Q: Two sequences frame this discussion. The target is the glutamine-binding periplasmic protein from Bacillota, possibly one domain of it: MASGNIDMIWNGYTITEERKEKVLFSEPYLSNSQIIVTMADSDIETKADLAGKVVATQQGSAAFDAIIADETGIAAEFDGGTPILYPTFNDVFNDLESGRSDAIVVDEVLGRYTMKLKGEEKFAVLTDNFGDEEYGVGLRKEDVALKEAIDATMNDMREDGTYDEIYAKWFAE
The starting binder is a three-helix miniprotein: SERAEEEAQRMADKIMKQLIKLIKDPKPSEKAKQDFERSAESLKKYLKKNGFPVGSRYSTFLLQLLALYNKMVLENQ

Structure prediction before any mutation:
């Protein structure tokens, strides 16, 4: 269902059309969430609480696509009837910190990295989100041990600082 | 543009295939690792040149692939 928001639609089509005879895709491995971030003292606790609020995100982002695709239709209930769009990831966080937006929706990996740099205690991340992105990894059926190793590694990286290191090396500028 | 997205997809697919090969190889060559890193750098530059922001799905996928490479290829050697 395309309404799972940020399904990796090309992964689904690519898996179906290319791989039946040579490679069996297991379940998708590469996932990321579009998280909702507020200032720590905000009274926003759920996605529904975004009704009437000023919500910002980055133009051209997976977060924006996820907001628009959300089946609840909550974006139409934001103040202004749509999220406010900023060209850069930093602009989005600056907008939240200034108080102009009540919440932002951002990529989880980049968002958590940015919160670490700015002071994690200043922010809150809601349990609700705007969905997960998944990207299929082409594995053969006999590669069960490899699939399990990739899954375990992906779980470890959520907490061990690897994304921070990679972001600093490849994307910080 | 549609062409830019199609090319970004092709580059992402190539990098993913290179990564799986590296993960499966118990002793990957320095050339194979360098080829992966060059492909990753090429995609990063392509995304920047073509206006794909850091929060786009392609940049997020690249970040995830590089993290997996670091953890499963570089640290496990």
């Amino acid at each position: 269902m395309a309404s799972g928001n940020i399904d990796m639609i090309w992964n689904g089509y690519t898996i179906t059309e290319e791989r039946k005879e040579k490679v069996l895709f297991s379940e998708p491995y590469l996932s990321n969430s579009q998280i909702i971030v507020t200032m720590a003292d905000s009274d926003i606790e759920t996605k529904a609480d975004l009704a009437g609020k000023v919500v910002a995100t980055q133009q051209g982002s997976a977060a924006f696509d996820a907001i628009i695709a959300d089946e609840t239709g909550i974006a139409a209930e934001f103040d202004g009837g749509t999220p406010i769009l900023y060209p850069t990831f930093n602009d989005v966080f600056n907008d939240l910190e200034s108080g102009r937006s009540d919440a932002i929706v951002v990529d989880e990996v980049l968002g958590r990295y940015t919160m670490k740099l700015k002071g994690e205690e200043k922010f809150a991340v809601l349990t609700d989100n705007f969905g997960d992105e998944e990207y299929g990894v082409g594995l053969r059926k006999e590669d069960v041990a490899l699939k399990e190793a990739i899954d375990a590694t992906m779980n470890d990286m959520r907490e061990d600082g690897t994304y921070d290191e990679i972001y600093a090396k490849w994307f910080a500028e | 543009s549609e062409r830019a997205e199609e090319e970004a997809q092709r580059m992402a697919d190539k990098i993913m295939k290179q990564l799986i090969k590296l993960i499966k190889d118990p002793k990957p060559s320095e050339k194979a690792k360098q080829d992966f890193e060059r492909s990753a750098e090429s995609l990063k530059k392509y995304l920047k040149k073509n206006g794909f922001p850091v929060g786009s799905r392609y940049s997020t996928f690249l970040l995830q692939l590089l993290a997996l490479y670091n953890k499963m290829v570089l640290e496990n050697q």
Where do the two meet?

A: Mostly along the binder's third helix, which lies against a largely greasy target surface that includes Leu110, Met154, Met157, Tyr163, Ile166, Tyr167, Trp170 and Phe171. The binder's second helix meets the target's Trp170, its first helix reaches Val137 and Asp143, and the loop before helix 3 touches Gln58 and Gly60. All structures and binding effects described here are computed from structure, not measured in a laboratory.

Q: The first round makes four replacements together: Glu41Asn in helix 2, Pro53Ser in the loop, and Phe61Val and Leu66Arg in helix 3. Should this variant bind the target worse than the starting design?

A: Yes, worse, according to the prediction, so the starting design remains the working design. Leu66 rests against the target's Ile166, Trp170 and Phe171, whereas Arg66 keeps only Ile166. Ser53 swaps Pro53's packing on Gln58 and Gly60 for a hydrogen bond to Gln58. Binder Leu62 also loses Phe171. A charged side chain probably suits that greasy patch poorly, but no variant separates the four changes.

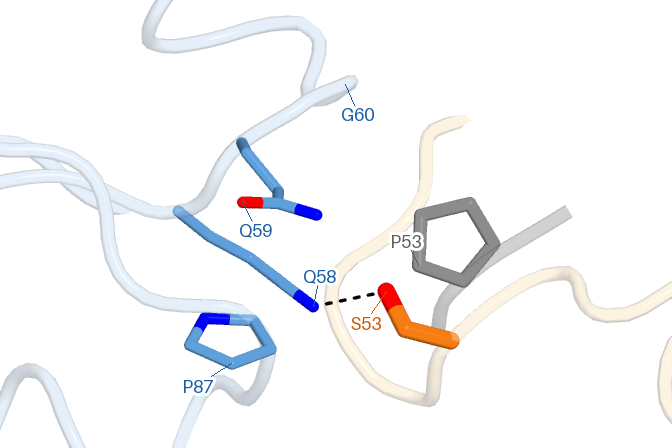
Close-up of Pro53Ser near target residues Gln58, Gln59, Gly60 and Pro87, with the old side chain in gray, the new one in orange and the target in blue. Dashes in these pictures mark polar contacts in a single prediction; some don't hold up in repeat predictions, and the text doesn't count them.

Q: Next comes Thr60Leu, near the start of helix 3. How does it affect the binder's recognition of the target?

A: Recognition is predicted to improve, and Leu60 is carried forward. Thr60 makes a hydrogen bond to the target's Asp107; Leu60 gives that up but packs against Asp107 and Leu110. Contacts also appear between binder Val54 and Phe171, and between binder Gln64 and Met154. The likely reason is that a larger, greasy side chain suits Leu110 better.

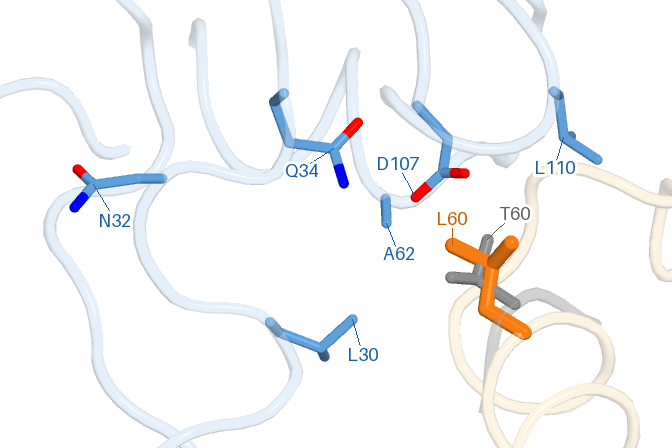
Close-up of Thr60Leu near target residues Leu30, Asn32, Gln34, Ala62, Asp107 and Leu110.

Q: Is Glu37Tyr, in helix 2, a neutral change as far as binding goes?

A: Yes, neutral by prediction, and the working design keeps Glu37. Glu37 only grazes the target's Trp170, while Tyr37 packs on it properly, one aromatic ring against another. Elsewhere, binder Asn70 loses its contact with Ile166, which may offset the gain.

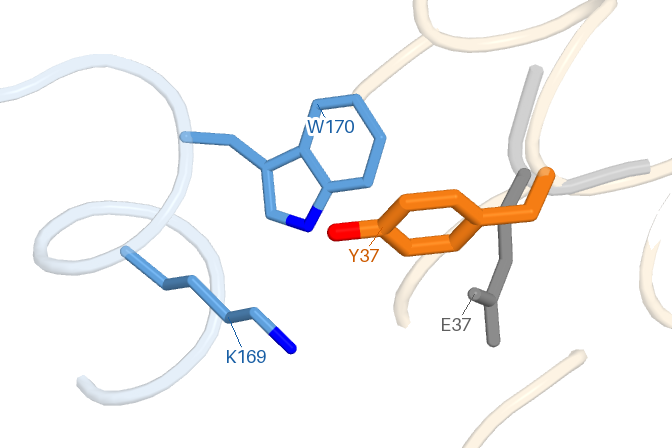
Close-up of Glu37Tyr near target residues Lys169 and Trp170.

Q: True or false: combining Lys17Glu and Leu22Ile in helix 1 with Leu60Thr and Tyr69Pro in helix 3 would boost the binder's affinity for the target?

A: False; predicted affinity drops sharply, and none of the four is kept. The model no longer places the binder reliably, so there are no new contacts to read. Before the change, Leu60 packs on the target's Asp107 and Leu110, Lys17 grazes Asp7, and Leu22 and Tyr69 have no steady contact. Proline tends to disrupt helices, which makes Pro69 a suspect, though an unproven one.

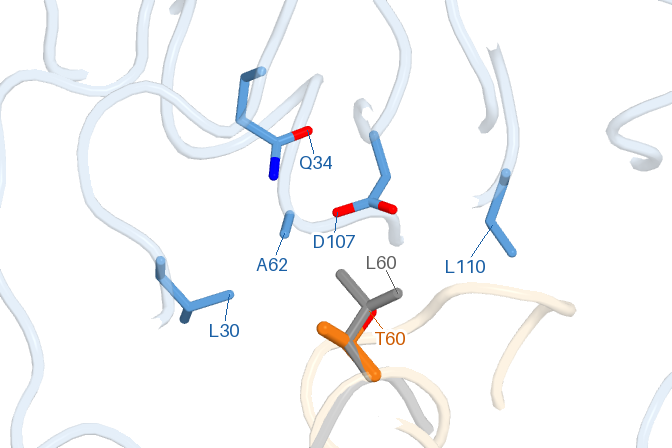
Close-up of Leu60Thr, with the variant laid onto the earlier design's pose, near target residues Leu30, Gln34, Ala62, Asp107 and Leu110.

Q: Now four larger aromatic side chains arrive at once: Ile23Trp in helix 1, and Gln64Tyr, Leu66Tyr and Met72Trp in helix 3. Should this variant bind worse than the working design?

A: Yes, far worse by prediction, and the working design is unchanged. Again the computed complex has no dependable arrangement. The side chains being replaced include Gln64, which packs on the target's Met154 and Tyr163 and hydrogen-bonds to Tyr163; Leu66, on Ile166, Trp170 and Phe171; and Met72, on Ala149, Ile150 and Thr153. So much added bulk may not fit, but the round cannot say which replacement does the harm.

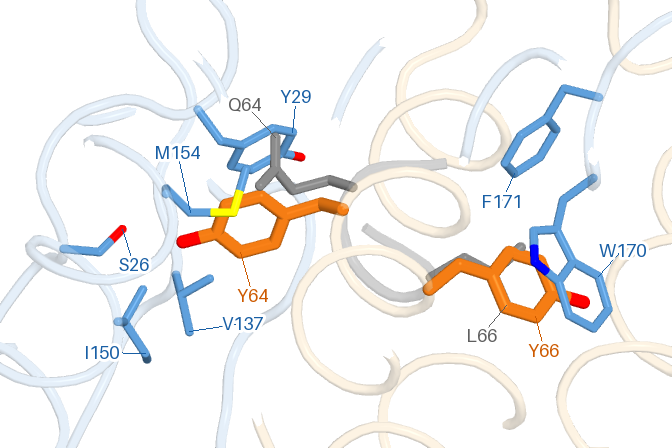
Close-up of Gln64Tyr and Leu66Tyr near target residues Ser26, Tyr29, Val137, Ile150, Met154, Trp170 and Phe171.

Q: What do Phe61Met and Gln64Phe, both in helix 3, do to recognition when made together?

A: Recognition is predicted to improve, and both are carried forward. Phe64 loses Gln64's hydrogen bond to the target's Tyr163 but packs on Tyr29, Val137, Met154 and Met157. Met61 gives up Phe61's contact with Asn11 and only brushes Tyr29 and Leu30. The broad greasy contact at 64 is a likely contributor, although the pair is not tested separately.

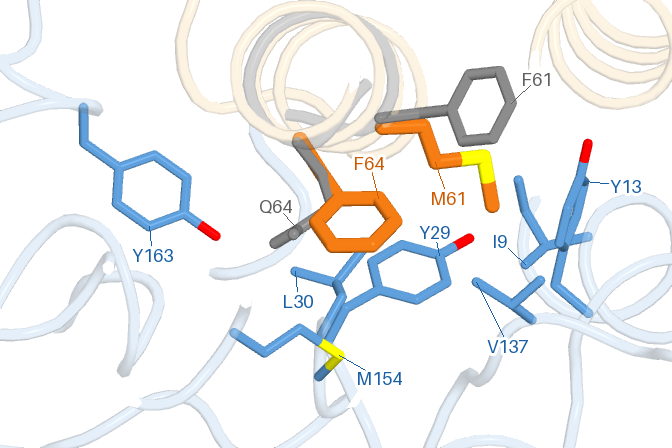
Close-up of Gln64Phe and Phe61Met near target residues Ile9, Tyr13, Tyr29, Leu30, Val137, Met154 and Tyr163.

Q: Is Met16Pro, in helix 1, neutral for binding?

A: No, it's detrimental by prediction, so Met16 stays. Met16 packs on the target's Val137; Pro16 loses that and makes only a marginal contact with Met8. Proline also fits poorly inside a helix, which may add to the loss.

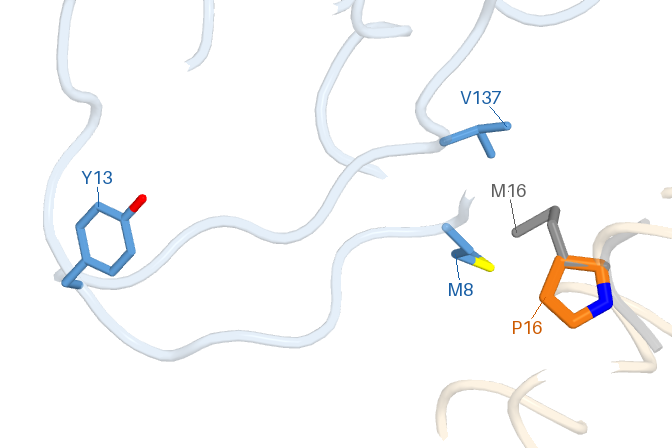
Close-up of Met16Pro near target residues Met8, Tyr13 and Val137.

Q: True or false: Met72Phe, toward the end of helix 3, would boost affinity?

A: False; predicted affinity falls a long way, and Met72 is retained. Phe72 touches the same target residues as Met72, namely Ala149, Ile150 and Thr153, yet the whole pose shifts. Binder Pro53 loses Gln58, and Leu60 loses Asp107 and Leu110. Perhaps the stiffer aromatic ring cannot settle there without moving the binder.

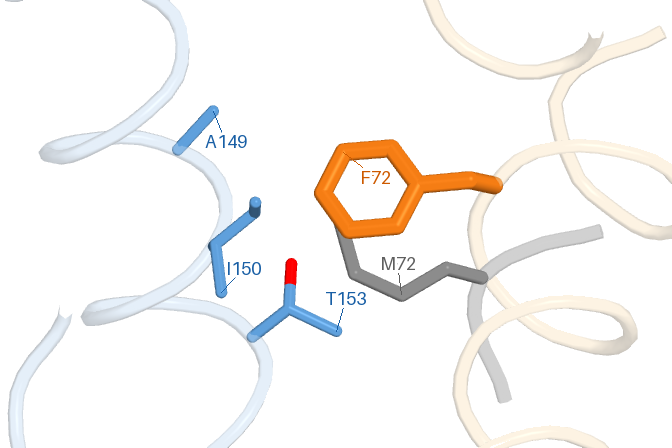
Close-up of Met72Phe near target residues Ala149, Ile150 and Thr153.

Q: Should the Ser56Thr variant, changed in the loop just before helix 3, bind worse than the working design?

A: No, about the same by prediction, and Ser56 is kept. Ser56 has only glancing contact with the target's Gly60 and Ala62, while Thr56 packs on Leu110 and Tyr113. Binder Phe52 also gains Phe89, Leu110 and Tyr113. Against that, Glu41 loses Trp170, Pro53 loses Gln58 and Leu60 loses Asp107, so gains and losses may cancel.

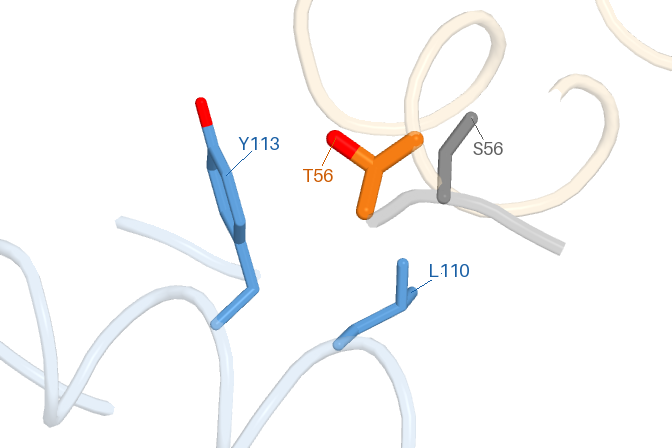
Close-up of Ser56Thr, with the old binder laid onto the new pose, near target residues Leu110 and Tyr113.

Q: How do Val54Leu in the loop and Phe64Met in helix 3, made together, affect recognition?

A: Recognition is predicted to suffer badly, and neither is adopted. Val54 packs on the target's Tyr167, and Phe64 on Tyr29, Val137, Met154 and Met157; with both replaced, the model finds no pose worth trusting. Both new side chains are still greasy, so polarity does not explain the result, and the two effects cannot be separated.

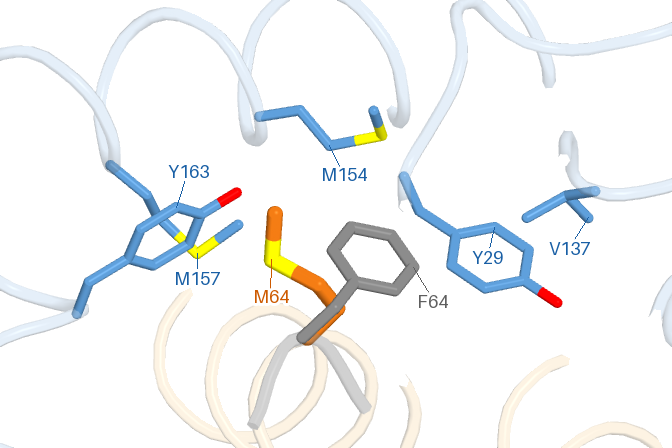
Close-up of Phe64Met near target residues Tyr29, Val137, Met154, Met157 and Tyr163.

Q: Is Ile23Leu, in helix 1, a neutral change?

A: Yes, neutral by prediction, and Ile23 remains. Ile23 just reaches the target's Leu146, while Leu23 packs on Leu146 and Ile150. The two side chains are alike in size and greasiness, which fits a small effect.

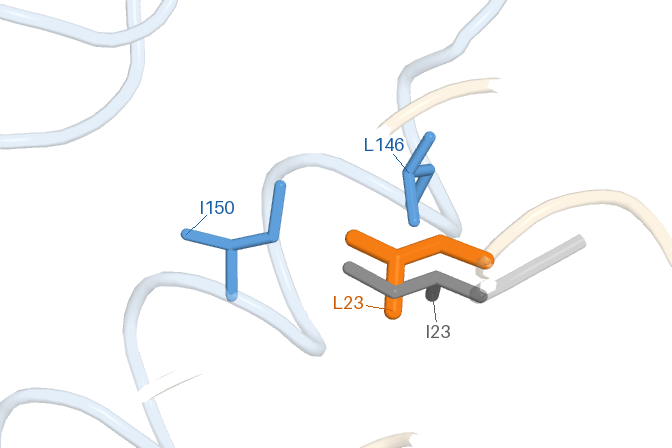
Close-up of Ile23Leu near target residues Leu146 and Ile150.

Q: True or false: Glu5Gln, Met16Gln and Lys17Arg in helix 1, together with Met61Arg in helix 3, would boost affinity?

A: True, predicted affinity goes up, and all four join the working design. Gln16 keeps Met16's contact with the target's Val137 and adds Asn11. Arg17 reaches Asp7 and Met8, where Lys17 has no steady contact. Arg61 packs on Gly12 and Tyr29, while residue 5 touches nothing either way. Arginine's positive charge plausibly suits Asp7, but credit cannot be divided among the four.

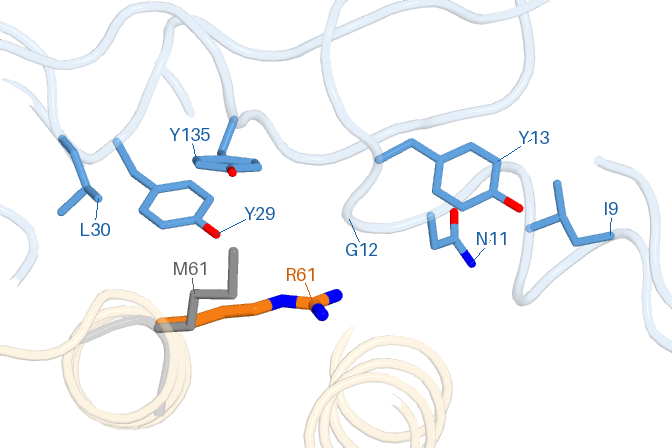
Close-up of Met61Arg near target residues Ile9, Asn11, Gly12, Tyr13, Tyr29, Leu30 and Tyr135.

Q: Should the Phe64Leu variant bind worse than this updated working design?

A: Yes, worse by prediction, so Phe64 stays. Leu64 still packs on the target's Tyr29 and Met154 but loses Val137. Binder Val54 also loses Leu110 and Phe171, despite a new hydrogen bond from Gln16 to the backbone of Gly138. Leucine is smaller and has no aromatic ring, so it probably fills this spot less well.

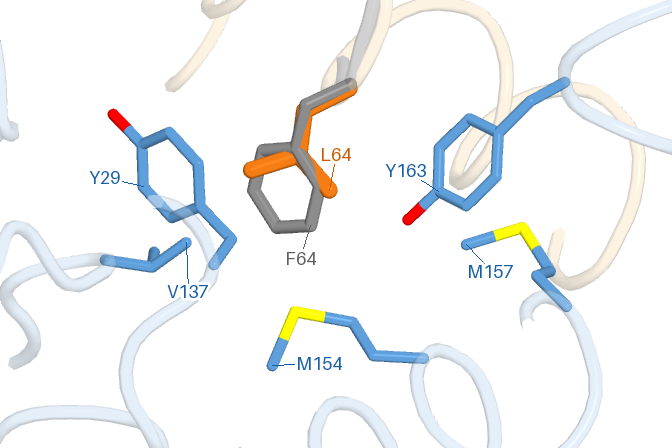
Close-up of Phe64Leu, with the old binder laid onto the new pose, near target residues Tyr29, Val137, Met154, Met157 and Tyr163.

Q: What is the effect on recognition of four helix 3 replacements together: Arg57Gln, Leu60Val, Lys71Arg and Met72Ile?

A: Recognition is predicted to suffer greatly, and none is kept. Arg57 hydrogen-bonds to the target's Tyr135, Leu60 packs on Leu30 and Asp107, Lys71 forms a salt bridge with Asp160, and Met72 packs on Ala149, Ile150 and Thr153. The variant has no reliable modelled pose. Several anchors change at once, so the culprit stays unknown.

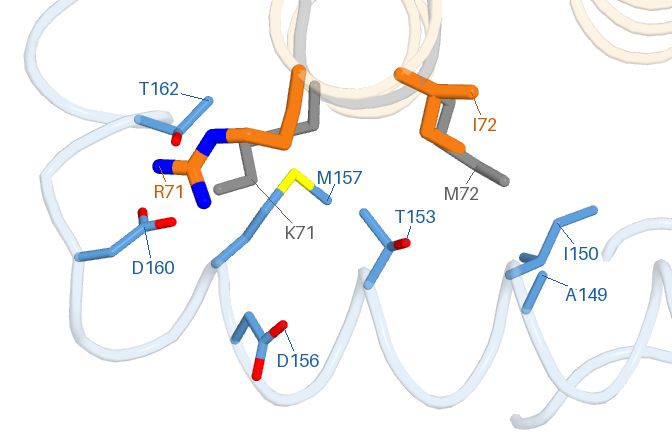
Close-up of Lys71Arg and Met72Ile, with the variant laid onto the earlier design's pose, near target residues Ala149, Ile150, Thr153, Asp156, Met157, Asp160 and Thr162.

Q: Is Lys44Ser, in helix 2, neutral for binding?

A: No, it's strongly detrimental by prediction, and Lys44 is retained. Lys44 packs on the target's Trp170 and hydrogen-bonds to its backbone; Ser44 keeps the packing but loses the hydrogen bond, probably because it is too short. Binder Leu63 also loses Val109, and Leu66 loses Phe171.

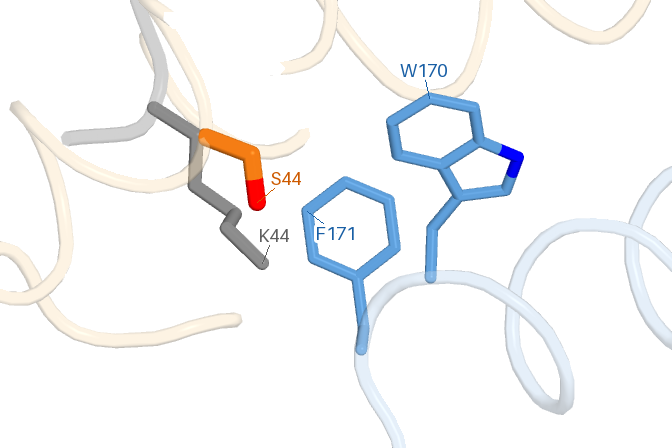
Close-up of Lys44Ser near target residues Trp170 and Phe171.

Q: Which design finishes best, and what does it contain?

A: The best is the working design as it stands after Glu5Gln, Met16Gln, Lys17Arg and Met61Arg, which also carries Leu60 and Phe64. It is predicted to bind far better than the starting binder: SERAQEEAQRMADKIQRQLIKLIKDPKPSEKAKQDFERSAESLKKYLKKNGFPVGSRYSLRLLFLLALYNKMVLENQ

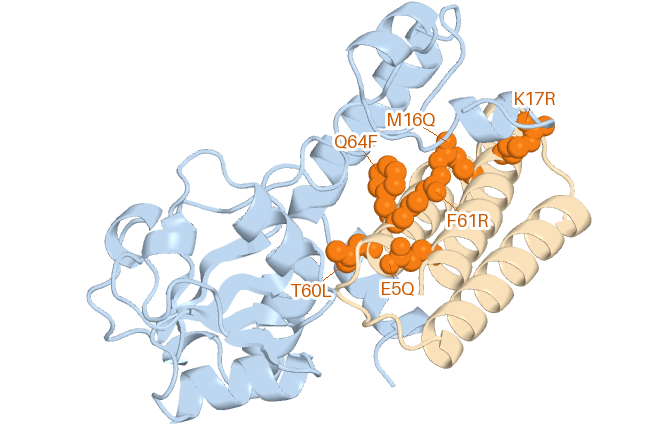
The whole final complex, with the target in pale blue, the binder in pale orange and the side chains that differ from the start as orange spheres.

Q: So what does this target want from a binder?

A: The predictions favor a greasy third helix with a few well-placed polar anchors. Position 60 favors leucine over threonine, and position 64 favors phenylalanine over leucine. Met72 is best left alone, since phenylalanine alone is costly there. Leu66 faces Ile166, Trp170 and Phe171 on the target, and both variants that replace it do worse, though always alongside other changes.

Around that core, Lys44 matters for its hydrogen bond to the backbone of Trp170. Lys71 and Lys24 form salt bridges with Asp160 and Asp143, and Arg57 hydrogen-bonds to Tyr135; these look worth keeping, but none is tested alone. At 16, 17 and 61, glutamine, arginine and arginine are favored only as part of a group. Proline at 16 is best avoided, and proline at 69 is suspect. Positions 23, 37 and 56 tolerate the single replacements tried, so they offer some freedom but no predicted gain so far.